Side-chain changes in a nanobody against the quinol monooxygenase YgiN

The target was the quinol monooxygenase YgiN from Algoriphagus. The site comprised a helical stretch carrying both hydrophobic and charged side chains, the strand that follows it, and neighbouring loop residues.

Target sequence: MKKIQFHAQFNIHPGKEDEFKDLIPQCIEQVKANETGAEQYEWYFNSTGTVCHVLETYTNSKALLAHVANMNKLLEKAFSIADFEGNIYGNLSSELQEMISKLPITNYCLYQSL

Starting nanobody sequence: QWQLVESGGGLVQAGGSLRLSCTASGFERYILFMGWYRQTAGNEREWVAWINILLRPDYADSVKGRFTISRDNAKNTVYLQMNSLKPEDTAVYYCAAAQRYKGDRPRAEYWGQGTPVTVSS

Computed backbone of the complex, before any changes:
């Protein structure tokens, strides 16, 4: 199974919290409208609203690449008002590896599961 | 210490092609935007193209359909493929990088030294 899971963390720049939150419904609408391979897309905040985590699941690397293409402007904005880092789980295609190679993302491969 | 190093400029006949490249090094964090500006004598630098770290390009109207920007994140390198060159494309081309916006556009914060391009008629 080529499923890809992603955990994004955004440390929101001071004073940008409301601007960041305004992106979220736009992101969700774009995924609903344009993506068939997104299986999980959940946005979480810490108690002070200064750190946002996103839990994401995609059917394969192609679905995640399609997500990035669909979301590009919204992600660009998020990156400009928050510090991003992430963890990605699964076996990545070479195209996906190249795209993320200079981003602060750590890849983990499945060892064992239920 | 950050560095932007361009290459690929030169002399070419109208209708010809050139490929510019620019490699970034020494930046403390990921580079959100890389791109190109150009400058003719007596004028301000003119924006040509940007590409973000997620590989979405944007172009000035004067070069759309003729120029293609691309980015190799593994090499931290941006390329500008310039096709169907015209004498009015003659300029010094500057690599630029940005980490934030100024208004609706990336704020060109970091600059290379420039690479001259001459398109003869």
């Amino acid at each position: 199974m080529k499923k890809i899971q992603f955990h994004a963390q955004f440390n929101i720049h001071p004073g940008k919290e409301d601007e960041f939150k305004d992106l979220i419904p736009q992101c969700i609408e774009q995924v609903k409208a344009n993506e068939t391979g997104a299986e999980q897309y959940e946005w979480y905040f810490n108690s002070t609203g200064t750190v946002c985590h996103v839990l994401e699941t995609y059917t394969n690397s192609k679905a995640l690449l399609a997500h990035v293409a669909n979301m590009n402007k919204l992600l660009e904005k998020a990156f400009s008002i928050a510090d991003f880092e992430g963890n990605i789980y699964g076996n990545l295609s070479s195209e996906l590896q190249e795209m993320i190679s200079k981003l602060p993302i750590t890849n983990y491969c499945l060892y064992q599961s239920l | 210490q950050w560095q932007l190093v361009e290459s690929g400029g030169g002399l070419v006949q109208a209708g010809g092609s050139l490929r510019l490249s620019c490699t970034a090094s020494g930046f403390e964090r990921y580079i959100l935007f890389m791109g190109w500006y150009r400058q003719t004598a007596g004028n301000e630098r003119e924006w040509v193209a940007w590409i973000n770290i997620l590989l979405r390009p944007d172009y000035a109207d004067s070069v759309k359909g003729r120029f293609t920007i691309s980015r190799d994140n593994a090499k931290n390198t941006v390329y500008l493929q310039m096709n169907s060159l015209k004498p009015e494309d003659t300029a010094v081309y500057y690599c630029a990088a940005a980490q934030r916006y100024k208004g609706d556009r990336p704020r060109a914060e970091y600059w290379g030294q420039g690479t001259p391009v001459t398109v003869s008629s």

All structures and changes in binding described here were computed, and none was measured. Residues are numbered sequentially along each chain, not by an antibody scheme. Mutations always refer to the nanobody, and each variant was compared with the parent, the best design up to that point, which only an improved variant replaced.

Y30F+L32F greatly reduced predicted binding. In the parent's CDR1, Tyr30 hydrogen-bonded to the backbone of target Phe84 and lay against Pro104, while Leu32 rested on target Phe79 and Ser80. The variant could not be placed reliably on the target, and either the missing hydroxyl or the added bulk may have been responsible.

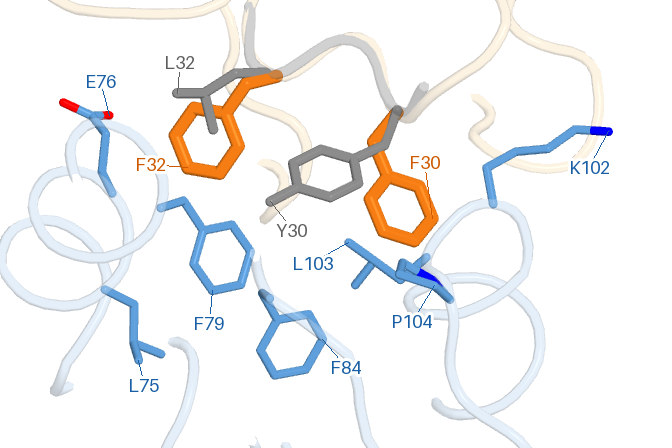
Y30F+L32F laid onto the parent's pose, with old side chains in gray, new ones in orange and target residues, including Phe79, Phe84 and Pro104, in blue. Only one of the repeated predictions is pictured each time, with dashes for its possible hydrogen bonds; some don't hold up in repeat predictions, and the text doesn't count them.

L32M+I53F gave a poorer predicted binder. Met32 touched target Glu76 and Phe79 instead of Phe79 and Ser80, and Phe53 in CDR2 kept isoleucine's contacts with target Phe79 and Leu103. Elsewhere, the nanobody's Tyr30 lost its hydrogen bond, Leu54 left target Phe79 and Tyr101 left target Ser80, suggesting that the new shapes unsettled their neighbours.

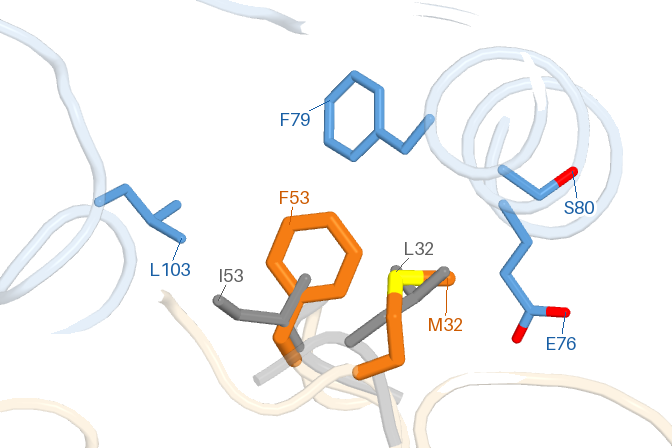
L32M+I53F beside target Glu76, Phe79, Ser80 and Leu103.

With R29F+R56P, the nanobody was far less likely to bind, by the model. Arg29 in CDR1 had formed a salt bridge with target Asp83, and Arg56 in CDR2 had leaned on target Asn72. No dependable complex emerged. Both charges were gone, and proline may also have constrained the loop.

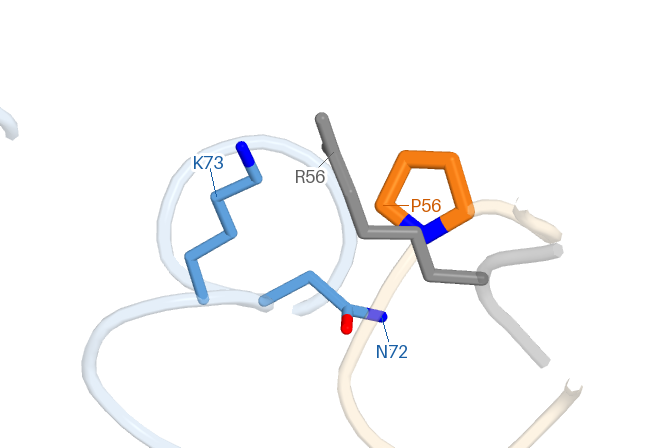
R56P superimposed on the parent's pose, near target Asn72 and Lys73.

Predicted binding fell sharply with Y30V+L32I. The binding mode became uncertain, leaving no clear counterpart to the CDR1 contacts with target Phe79, Ser80, Phe84 and Pro104. Valine lacks tyrosine's reach, and isoleucine branches closer to the backbone than leucine, so retaining hydrophobicity was apparently not enough.

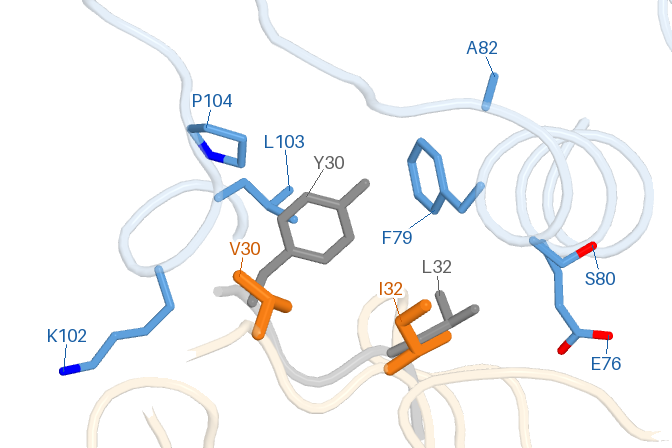
Y30V+L32I with target Phe79, Ser80, Leu103 and Pro104.

F33N+I53F was a much poorer predicted binder. Phe33 in CDR1 had packed against target Glu76, which the smaller, polar Asn33 hardly reached. Phe53 again met target Phe79 and Leu103. The lost packing was a plausible cause, although the two mutations could not be separated.

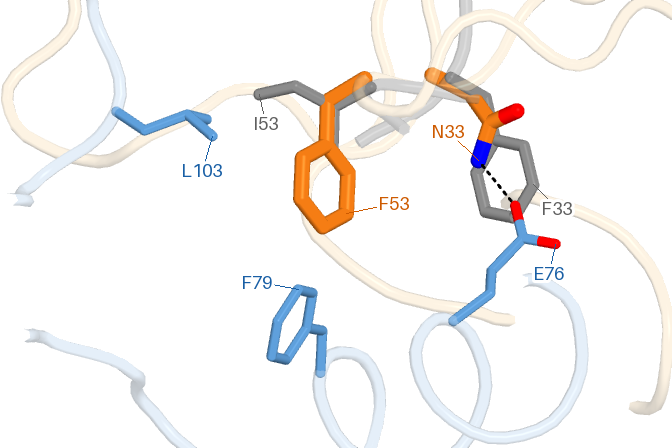
F33N+I53F next to target Glu76, Phe79 and Leu103.

The single mutation L55D reduced predicted binding. Leu55 in CDR2 had only grazed target Asn72, whereas Asp55 formed a salt bridge with target Lys102. Nanobody Tyr30 also gained a hydrogen bond to the backbone of target Ala82 and packing against Phe84. These gains did not explain the result, though an exposed salt bridge often fails to repay the cost of removing water from its charges.

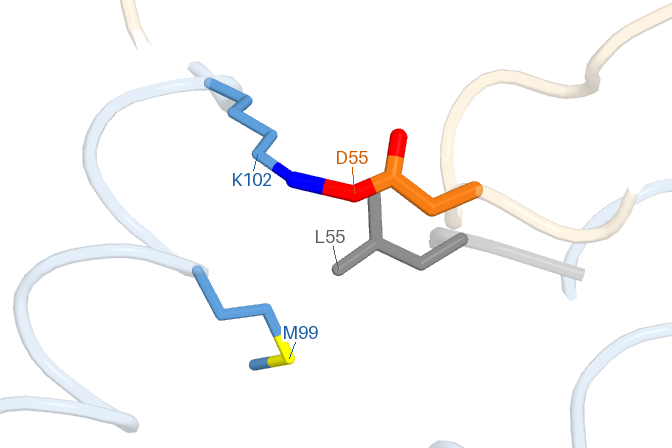
L55D with target Met99 and Lys102.

R29Y improved predicted binding and was carried forward. The salt bridge to target Asp83 gave way to a hydrogen bond from Tyr29 to the backbone of target Phe84. Nanobody Tyr30, which had previously bonded to that backbone, now packed against target Phe84, Leu103 and Pro104. The two rings may have covered this edge of the site better by dividing the polar and hydrophobic roles.

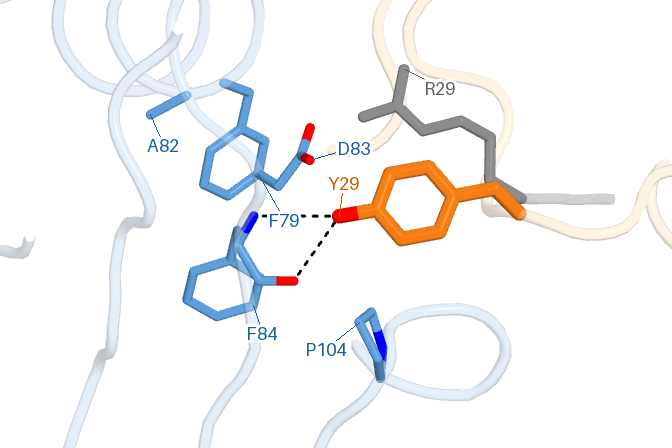
R29Y near target Ala82, Asp83 and Phe84.

On the new parent, Y30F made binding far less likely, by the model. Of tyrosine's target partners, Phe84, Leu103 and Pro104, the phenylalanine retained only Pro104, and nanobody Tyr29 lost its hydrogen bond. In this background, the hydroxyl seemed to help position both rings.

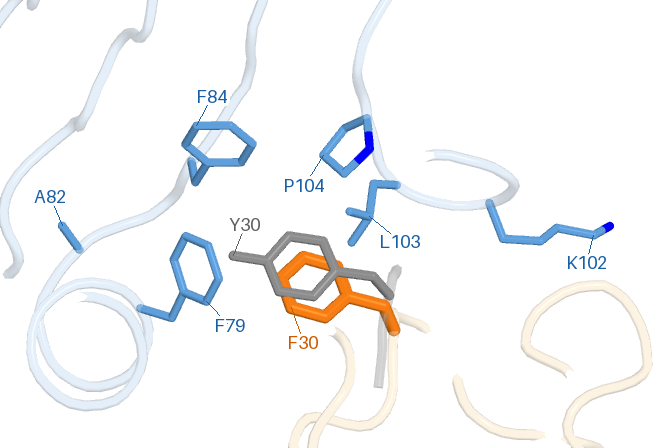
Y30F among target Phe84, Leu103 and Pro104.

N52D+I53L strongly reduced predicted binding. Asn52 in CDR2 had hydrogen-bonded to target Asn72 and Glu76, while Ile53 lay against target Phe79 and Leu103. The variant had no trustworthy placement. Aspartate would lose the amide donor and bring a negative charge close to target Glu76, but the altered branching at position 53 could also have mattered.

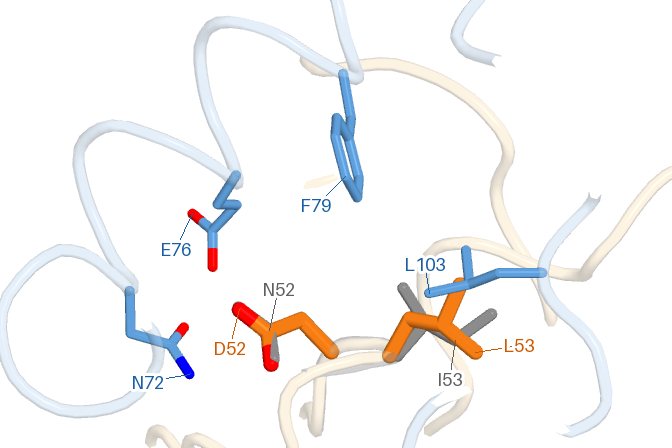
N52D+I53L overlaid on the parent's pose, with target Asn72, Glu76, Phe79 and Leu103.

Y29G+I53T+R56K+Y101V produced a far poorer predicted binder. Tyr101 in CDR3 had hydrogen-bonded to target Glu76 and lain along Lys77 and Ser80, a span valine would struggle to cover. The other mutations shortened side chains that met target Phe84, Phe79, Leu103, Asn72 and Lys73. With no settled pose, the loss could not be traced to any one change.

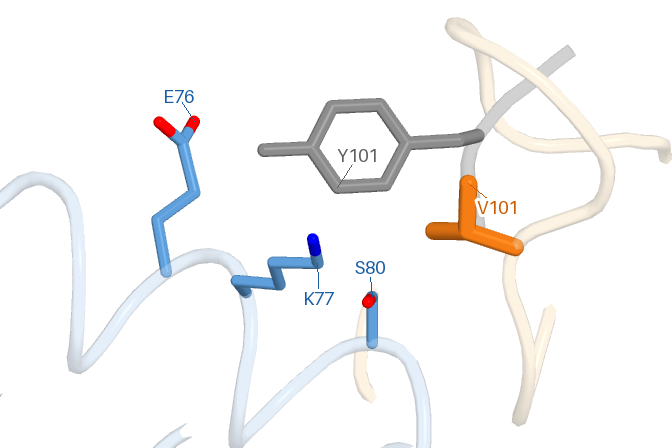
Y101V facing target Glu76, Lys77 and Ser80.

For Y29V+L32R+I53N+L54V, predicted binding was greatly reduced. The parent's Leu32, Ile53 and Leu54 surrounded target Phe79, with Leu54 also reaching target Val68 and Leu75. No convincing complex was found, perhaps because charged, polar and shorter side chains broke up this hydrophobic cluster, while Val29 could not reproduce tyrosine's hydrogen bond.

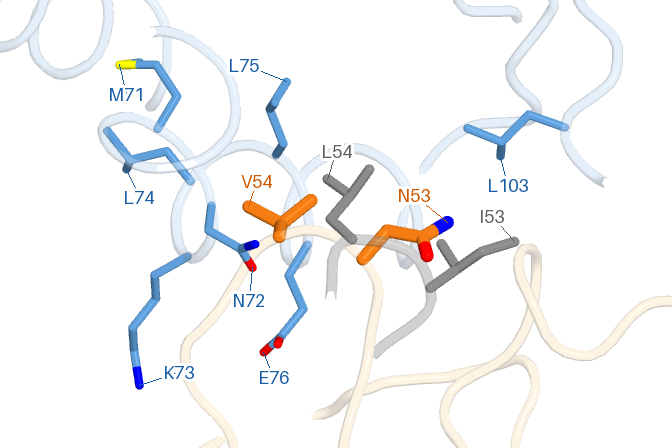
I53N+L54V laid onto the parent's pose, near target Asn72, Leu75 and Leu103.

Y30F+Q99N+Y101L+R107E was a better predicted binder and became the parent. Phe30 kept target Leu103 and Pro104 and exchanged Phe84 for Phe79. In CDR3, Leu101 preserved the packing against target Lys77 and Ser80 without tyrosine's hydrogen bond to Glu76. Position 99 brushed the target only lightly before and after, and position 107 made no lasting contact. Since Y30F alone had been strongly unfavourable, its effect apparently depended on the accompanying mutations, none of which was isolated.

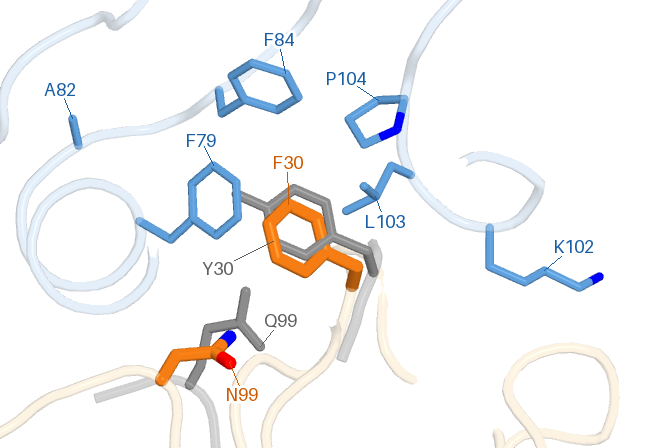
Y30F+Q99N with target Phe79, Phe84, Leu103 and Pro104.

By the model, F30Y+L32Q+I53Y+D104I was much less likely to bind. The parent's Phe30, Leu32 and Ile53 all touched target Phe79, whereas its Asp104 had no stable partner. The variant's position was unresolved, and adding polar groups around that target ring was one possible reason.

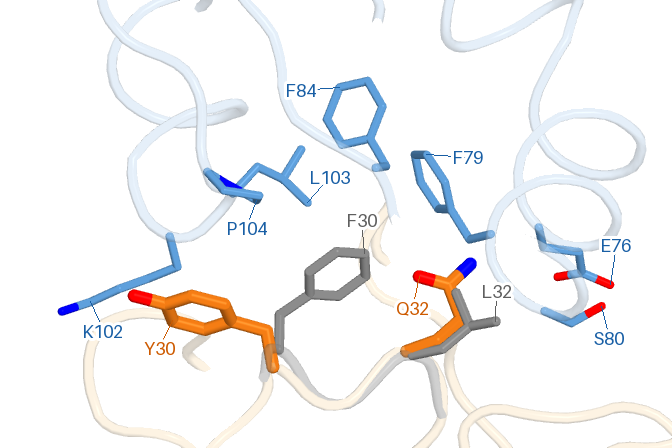
F30Y+L32Q superimposed on the parent's pose, beside target Phe79, Ser80 and Pro104.

Y29D+N52Y+L54N+L101I markedly reduced predicted binding. Tyr29 had no persistent contact in this parent, but Asn52 bonded to target Asn72 and Glu76, Leu54 packed among target Val68, Asn72, Leu75 and Phe79, and Leu101 met target Lys77 and Ser80. No reliable pose remained. A bulky ring at 52 and a polar amide at 54 may both have fitted the helix badly.

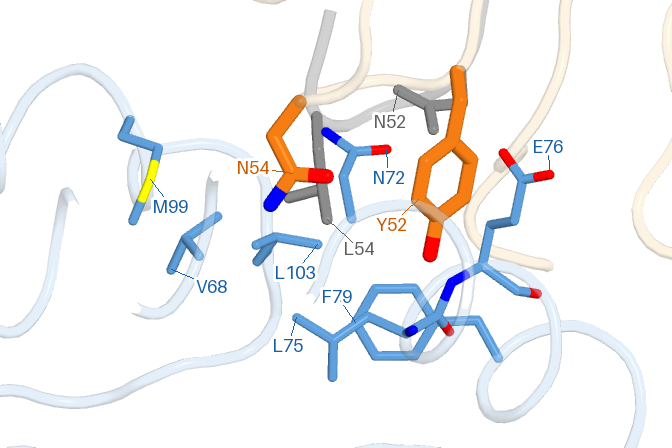
N52Y+L54N overlaid on the parent's pose, with target Val68, Asn72, Leu75, Glu76 and Phe79.

L32F on its own gave a far poorer predicted binder. Leucine had fitted against target Phe79 and Ser80, and with phenylalanine the nanobody could no longer be placed with confidence. The space there probably suited a medium-sized aliphatic side chain better than a rigid ring.

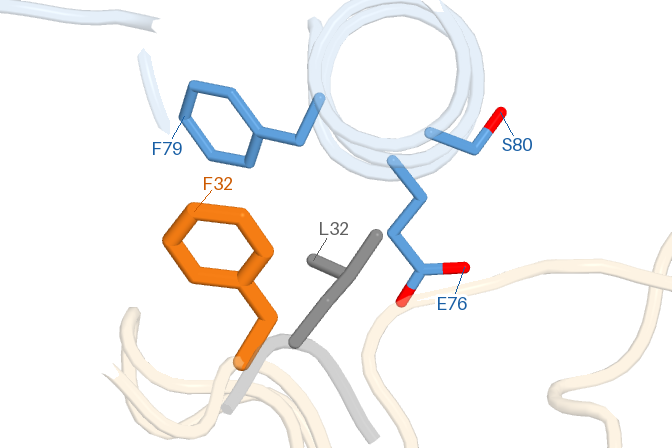
L32F beside target Glu76, Phe79 and Ser80.

Predicted binding dropped steeply with I53Y+R56W+N99T+L101I. Large aromatics replaced Ile53, which had met target Phe79 and Leu103, and Arg56, which had lain along target Asn72 and Lys73. Crowding was possible, but the complex was too uncertain to show it or to exclude the two CDR3 changes near target Ser80.

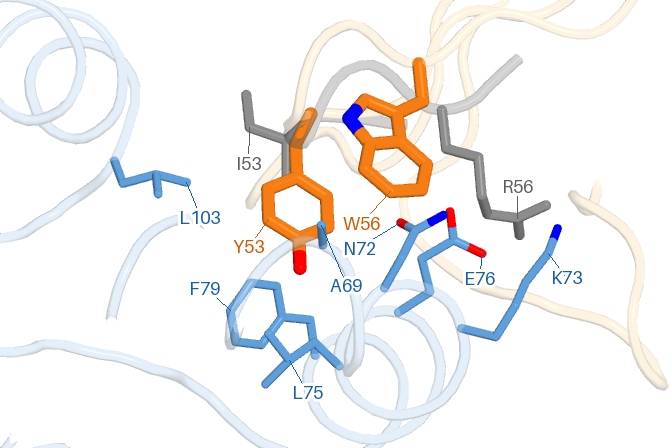
I53Y+R56W near target Asn72, Lys73, Phe79 and Leu103.

L54S+R56W left the nanobody far less likely to bind, by the model. Serine was presumably too small and polar to replace Leu54 against target Val68, Leu75 and Phe79, while tryptophan lacked the flexibility and charge of Arg56 beside target Asn72 and Lys73. No clear binding mode was obtained.

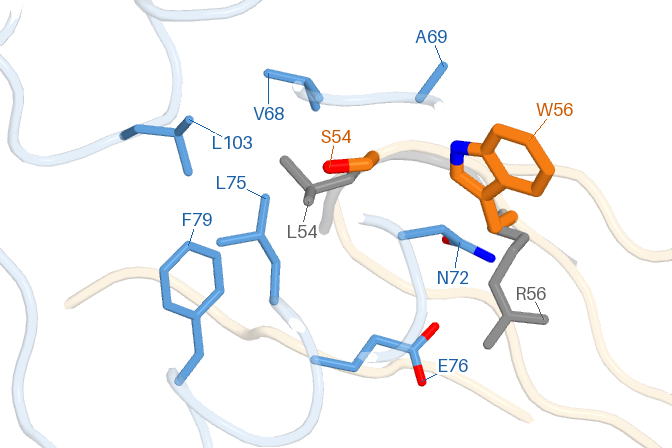
L54S+R56W with target Val68, Asn72, Leu75 and Phe79.

P57T+E107R improved predicted binding and was kept, restoring the original arginine at 107. Neither position held a steady target contact before or after, so direct contacts did not explain the gain. An effect on CDR2 conformation or overall charge was possible.

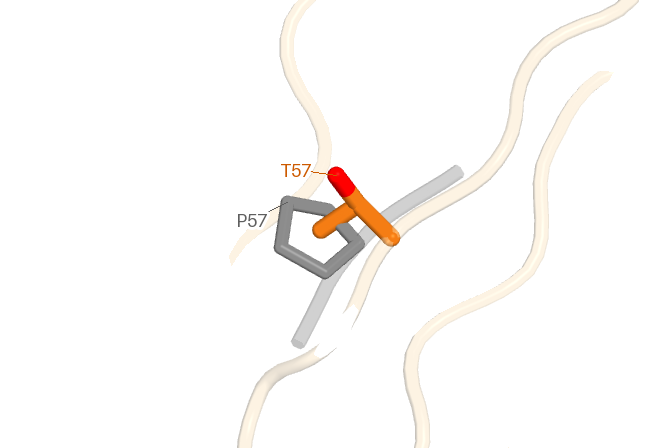
P57T, with no target residue close enough to be drawn.

This variant was the best overall and a far better predicted binder than the start, from which it differed by R29Y+Y30F+P57T+Q99N+Y101L. Its interface was modelled with confidence and included a hydrogen bond from Tyr29 to the backbone of target Phe84 and a salt bridge from Arg56 to target Glu76.

Final nanobody sequence: QWQLVESGGGLVQAGGSLRLSCTASGFEYFILFMGWYRQTAGNEREWVAWINILLRTDYADSVKGRFTISRDNAKNTVYLQMNSLKPEDTAVYYCAAANRLKGDRPRAEYWGQGTPVTVSS

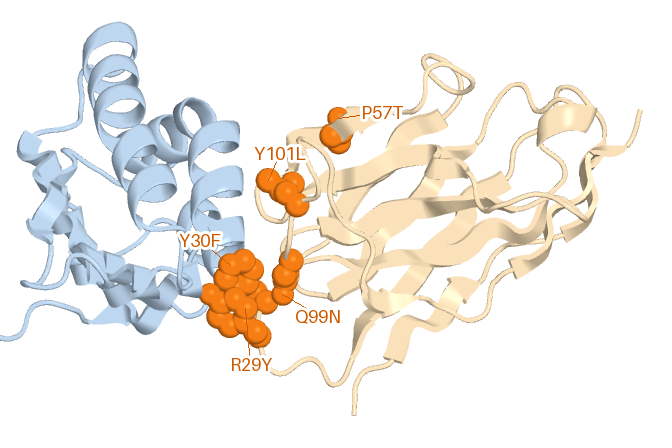
The whole final complex, with the target in pale blue, the nanobody in pale orange and side chains that differ from the start as orange spheres.

The predictions favoured a binder that surrounded target Phe79 with closely fitted hydrophobic side chains: leucine at 32, isoleucine at 53 and leucine at 54, the last extending to target Val68 and Leu75. Beside this core, they favoured tyrosine at 29 for the target's strand backbone and an aromatic ring at 30 for target Leu103 and Pro104, with phenylalanine favoured only alongside changes in CDR3. Along the helix, the binder's Asn52 supplied hydrogen bonds to target Asn72 and Glu76, supported by the ring of its Phe33 and the positive charge of its Arg56. Leucine at 101 sufficed to cover target Lys77 and Ser80, and framework Asn73 rested against target Lys102.

The clearest things to avoid, by these predictions, were phenylalanine at 32 and aspartate at 55, each unfavourable alone. Aromatic or polar residues at 53, smaller or polar ones at 54, and replacements at 33, 52 or 56 also fared poorly, although only combinations were tested. Fit around the hydrophobic patch appeared to matter more than an additional salt bridge at its rim.